# Comparing antibody variants against a Zn-dependent protease

The target is a Zn-dependent protease with an MMP-like domain.

Target sequence: MPVRMSDDDFDGLVSDALDTIPAELTDAIDNVVILVEAHNPEAPDILGLYHGVALTSRDHDYGGFLPDTITIYREPILAMCHSREQVVHEVAVTVIHEIAHHFGIDDAWLHANGWG

Starting antibody Fv, numbered sequentially along each chain: VH: EVQLVESGGGLVQPGGSLRLSCAASGFGKFESIINWVRQAPGKGLEWVGEIRINTYGDTTHYAESVKGRFTISRDDSKNSLYLQMNSLKTEDTAVYYCARTLIIILSDGSERLHMNPWGQGTTVTVSS VL: DIVMTQTPLSLSVTPGQPASISCKSSQSLLDSNGHTRFNWVLQKPGQSPQRLIYEVSKRASGVPDRFSGSGSGTDFTLKISRVEAEDVGVYYCMQQLTLPTFGQGTKLEIK

Every structure and outcome here is a prediction, with no measurements behind it.

## Design 1: heavy-chain I103E

The heavy-chain replacement I103E, in CDR-H3, lowers predicted affinity. The isoleucine only grazes target I34, and the glutamate variant has no reliable bound structure. A charge may be unwelcome beside a hydrophobic patch, but so faint a contact explains little.

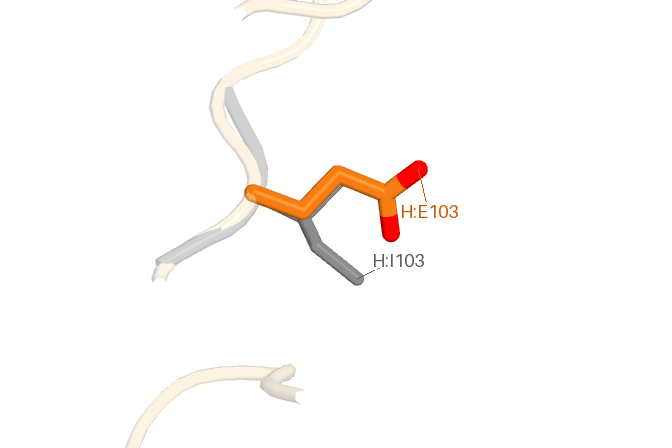
Heavy-chain I103E, with the old side chain gray and the new one orange; target residues, blue in close-ups, are too distant to appear here. Dashes in these pictures mark polar contacts in a single prediction; the discussion ignores those that don't recur across predictions.

## Design 2: heavy-chain L102T and N116V, light-chain S61D

Combining heavy-chain L102T and N116V with light-chain S61D gives a design predicted to bind worse than the start. In CDR-H3, L102 originally rests against target S15 and L18, while N116 hydrogen-bonds to target D19. In CDR-L2, S61 brushes target D16.

The new arrangement is uncertain. Threonine offers less hydrophobic surface, valine has no side-chain hydrogen bond, and aspartate could repel D16, so any of them may contribute.

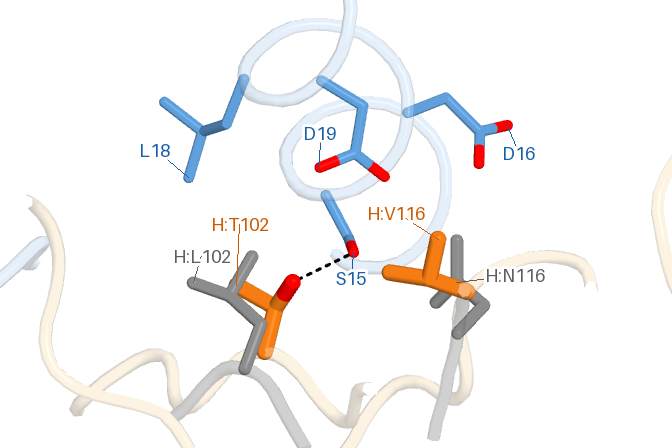
Heavy-chain L102T and N116V with target S15, D16, L18 and D19.

## Design 3: heavy-chain I103M and I104V, light-chain S61R

With heavy-chain I103M and I104V plus light-chain S61R, computed binding goes down. Of the original residues, only I104 is well engaged, nestling against target V14, I34 and V36. The shorter valine might underfill that patch, but the variant cannot be placed with confidence and the replacements are not separated.

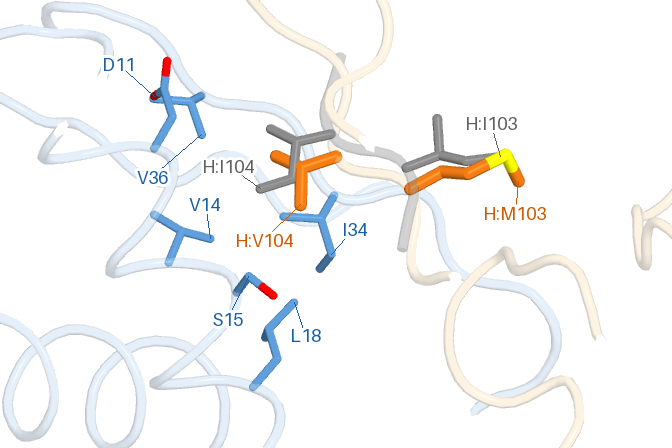
Heavy-chain I104V and I103M near target residues including V14, I34 and V36.

## Design 4: heavy-chain R100G

Heavy-chain R100G is predicted to be harmful. This CDR-H3 arginine forms a salt bridge with target D19. Glycine removes the charge and may loosen the loop, though no dependable structure shows which matters. The start remains the running best.

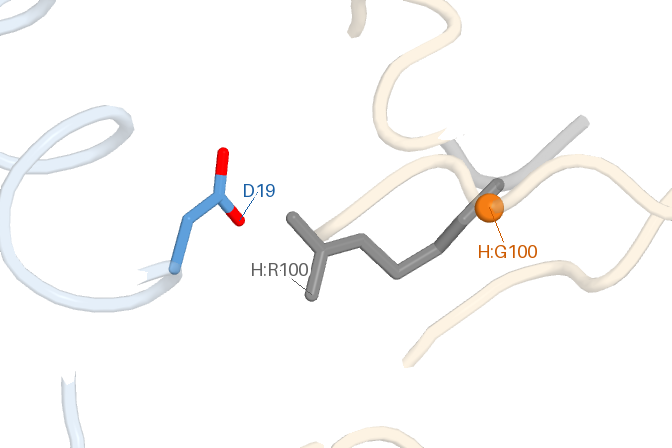
Heavy-chain R100G beside target D19.

## Design 5: heavy-chain L102F and H114F, light-chain E55R

Heavy-chain L102F and H114F, together with light-chain E55R, raise predicted affinity sharply. Heavy-chain F102 keeps leucine's contacts with target S15 and L18 and adds I34. Where the histidine touched only target S15, heavy-chain F114 spreads across D11, G12 and S15 of the helix. In CDR-L2, R55 turns a like-charge encounter with target D8 into a salt bridge.

Some heavy-chain packing is lost: F30 with target L18, I104 with target I34, and R112 with target D8. Broader helix coverage and better charge matching plausibly outweigh this, although this design singles out no replacement. All three carry forward in the new running best.

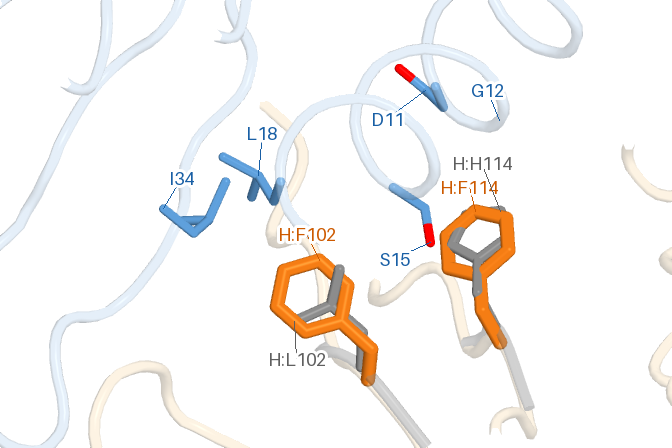
Heavy-chain H114F and L102F with target D11, G12, S15, L18 and I34.

## Design 6: heavy-chain I103F

Adding heavy-chain I103F brings computed binding down. The light touch on target I34 disappears, and the ring finds no lasting partner. Neighboring heavy-chain I104 gains packing with target D11 and I34, and light-chain K58 gains a salt bridge to target D8, so the contacts do not explain the decline.

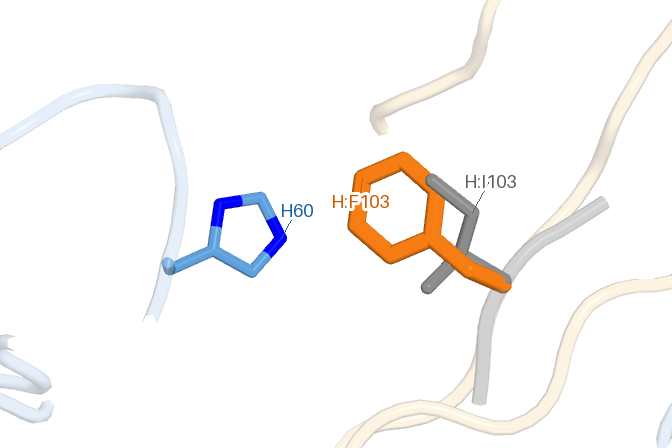
Heavy-chain I103F with target H60.

## Design 7: heavy-chain G28Q, I103Y and I105W

The design carrying heavy-chain G28Q, I103Y and I105W is predicted to bind far worse. In the running best, G28 of CDR-H1 shares a backbone hydrogen bond with target N31, and I103 skims target I34. I105 pairs its backbone with target I34 and V36 while its side chain lies against V33 and L35.

No trustworthy complex emerges. Added bulk could disturb this pairing along the target strand, but the responsible replacement is unknown.

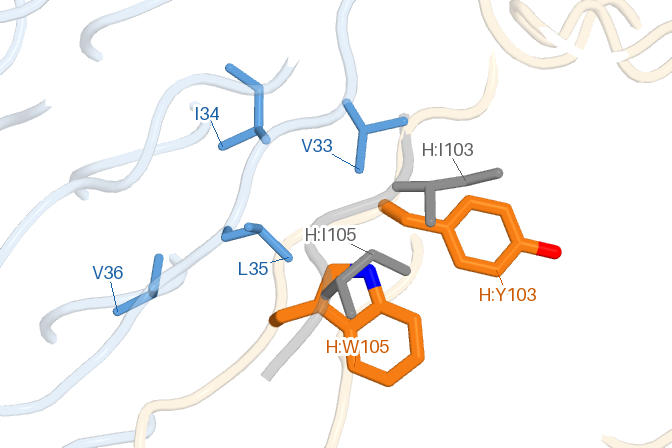
Heavy-chain I105W and I103Y, laid onto the earlier design's pose, with target V33 through V36.

## Design 8: heavy-chain R112K

Predicted affinity is much lower with heavy-chain R112K. The CDR-H3 arginine forms salt bridges with target D8 and D11 and leans on D11. Lysine keeps the charge, yet its binding mode is unresolved, suggesting that positive charge alone does not make a residue fit here.

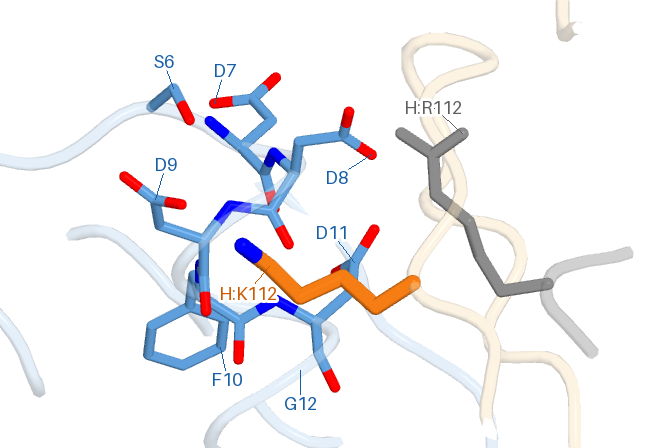
Heavy-chain R112K, laid onto the earlier design's pose, with target S6 through G12.

## Design 9: heavy-chain E31N

Heavy-chain E31N, in CDR-H1, is predicted to be harmful. Asparagine retains both the backbone hydrogen bond to target V32 and the packing against V33. Elsewhere, heavy-chain I104 reaches target D11, and light-chain Y54 bonds to the backbone of target D8. Nothing in these contacts accounts for the loss.

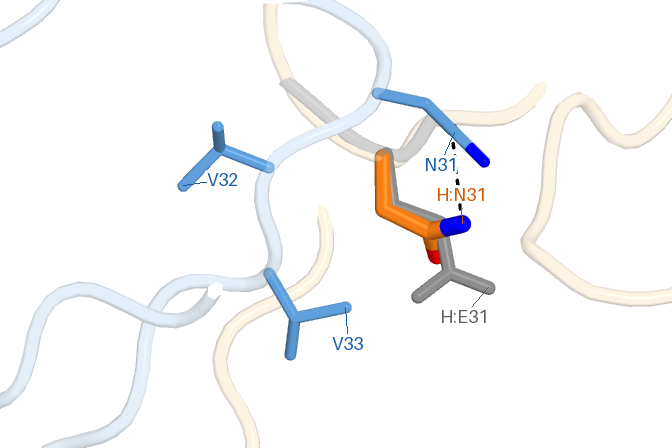
Heavy-chain E31N with target N31, V32 and V33.

## Design 10: heavy-chain G26K

Computed binding falls steeply with heavy-chain G26K. The CDR-H1 glycine hardly meets target A23, whereas lysine packs against it and hydrogen-bonds to the backbone of target L18, D19 and I21. Heavy-chain V2 and I104 also gain packing. The richer contacts leave the outcome unexplained; perhaps the loop needs glycine's flexibility, or burying the charge is costly.

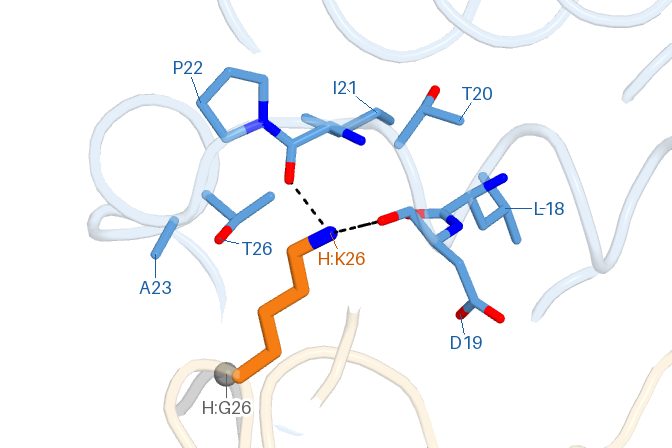
Heavy-chain G26K with target L18 through A23 and T26.

## Design 11: heavy-chain R112Y

With heavy-chain R112Y, the antibody is predicted to bind much worse. Tyrosine cannot reproduce arginine's salt bridges to target D8 and D11, and its rigid ring may fit poorly against the helix. Its placement is too uncertain to tell.

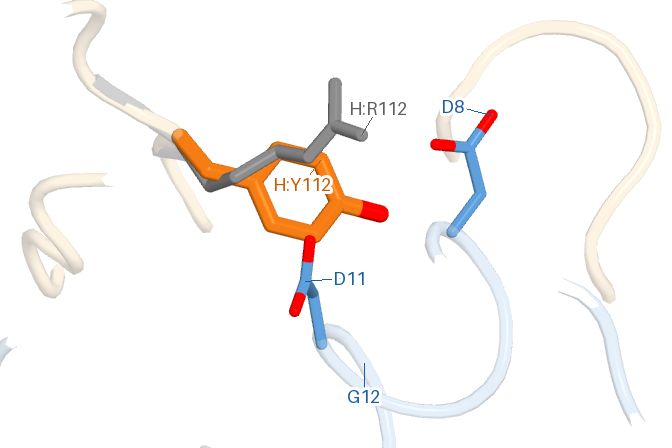
Heavy-chain R112Y with target D8, D11 and G12.

## Design 12: heavy-chain F102L

Heavy-chain F102L restores the starting leucine, and predicted affinity is higher. Leucine gives up target I34 but keeps S15 and L18. Heavy-chain I104 now meets target S15 and I34, while heavy-chain F30 regains target L18 and loses its packing with V32.

The smaller side chain seems to leave its neighbors room to settle. This also suggests that the gain in design 5 comes from heavy-chain H114F, light-chain E55R or both. They stay, alongside L102, in the new running best.

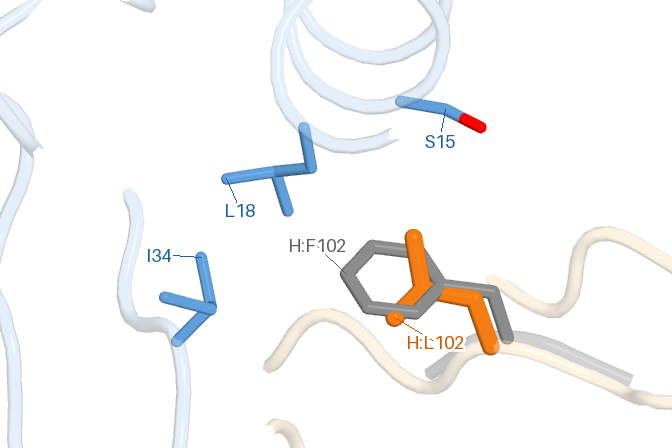
Heavy-chain F102L with target S15, L18 and I34.

## Design 13: heavy-chain R100G, I104V and S107N

Together, heavy-chain R100G, I104V and S107N are predicted to be very harmful. Beforehand, R100 pairs with target D19, I104 sits among target V14, S15, I34 and V36, and S107 just reaches target V36 and E37. The variant has no convincing bound arrangement. R100G is a likely contributor, given design 4, but the others' shares are unknown.

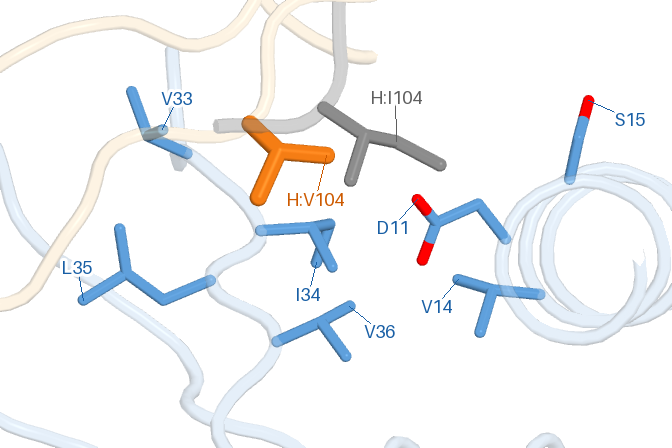
Heavy-chain I104V near target residues including V14, S15, I34 and V36.

## Design 14: heavy-chain R112S

Heavy-chain R112S leaves computed binding about the same. Serine loses the salt bridges to target D8 and D11 and only brushes D11. Light-chain K58 gains contact with target D9, and heavy-chain F30 loses target V95.

The bridges therefore look dispensable here. Lysine and tyrosine may suffer from poor fit that little serine avoids, although those designs also carry heavy-chain F102. The running best keeps arginine.

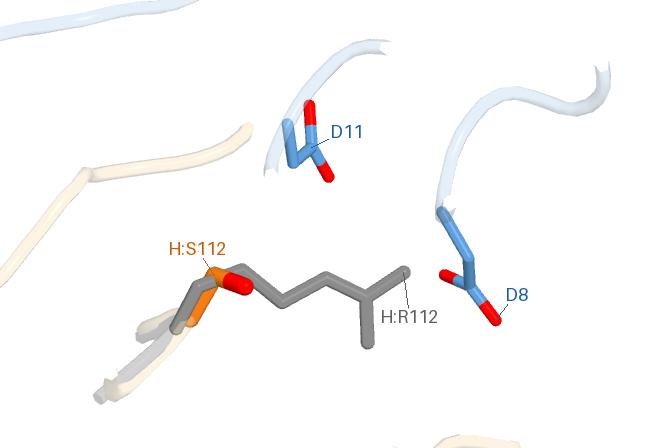
Heavy-chain R112S with target D8 and D11.

## Design 15: heavy-chain S107E

Computed binding goes up with heavy-chain S107E, in CDR-H3. Serine makes only glancing contact with target V36 and E37. Glutamate forms a backbone-to-backbone hydrogen bond with V36, packs against E37 and bonds to the backbone of target A38. Extending the grip along the strand apparently outweighs the nearby negative charge of E37, and the replacement is kept.

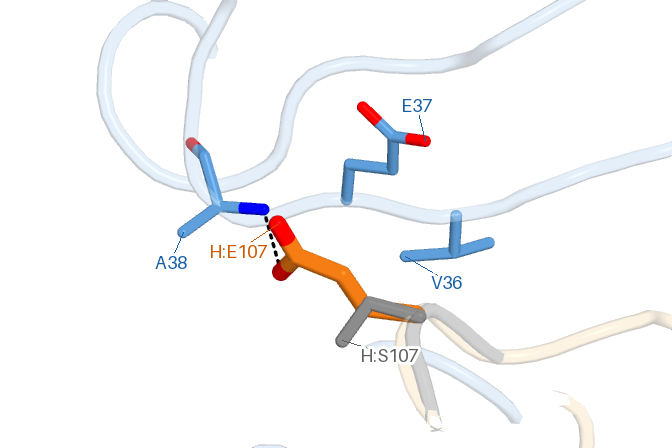
Heavy-chain S107E with target V36, E37 and A38.

## The resulting antibody

Design 15 is the overall best and is predicted to bind far better than the start, with a confidently modelled interface. It differs by heavy-chain S107E and H114F and light-chain E55R.

Final sequence: VH: EVQLVESGGGLVQPGGSLRLSCAASGFGKFESIINWVRQAPGKGLEWVGEIRINTYGDTTHYAESVKGRFTISRDDSKNSLYLQMNSLKTEDTAVYYCARTLIIILEDGSERLFMNPWGQGTTVTVSS VL: DIVMTQTPLSLSVTPGQPASISCKSSQSLLDSNGHTRFNWVLQKPGQSPQRLIYRVSKRASGVPDRFSGSGSGTDFTLKISRVEAEDVGVYYCMQQLTLPTFGQGTKLEIK

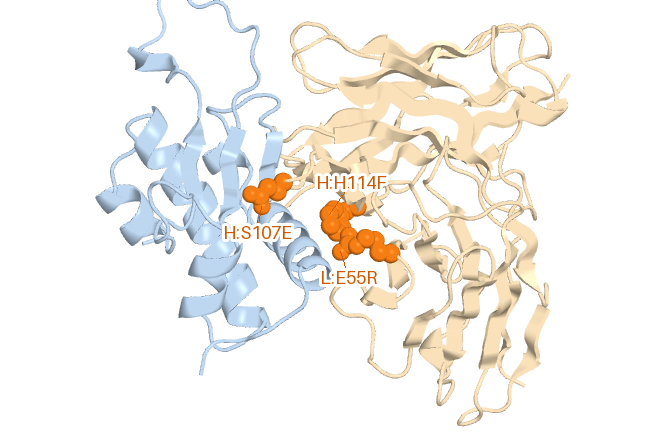
The whole final complex, with the target pale blue, the binder pale orange and side chains that differ from the start as orange spheres.

## What this target wants from a binder

Along the target's V33–E37 strand and the adjoining loop, the predictions favor backbone pairing through heavy-chain K29, E31, I105 and E107. Between strand and helix, they favor fitted hydrophobic packing from heavy-chain F30, L102 and I104, with leucine preferred to phenylalanine at 102.

The acidic helix is best met by positive side chains: heavy-chain R100 at target D19, light-chain R51 at D16, and light-chain R55 and K58 around D8. A flat ring at heavy-chain 114 covers target G12, though its benefit is not separated from that of light-chain R55.

On the heavy chain, the predictions argue against lysine at 26, asparagine at 31, glycine at 100, glutamate or phenylalanine at 103, and lysine or tyrosine at 112, where arginine or serine is tolerated. Extra contacts alone are no guarantee of higher predicted affinity.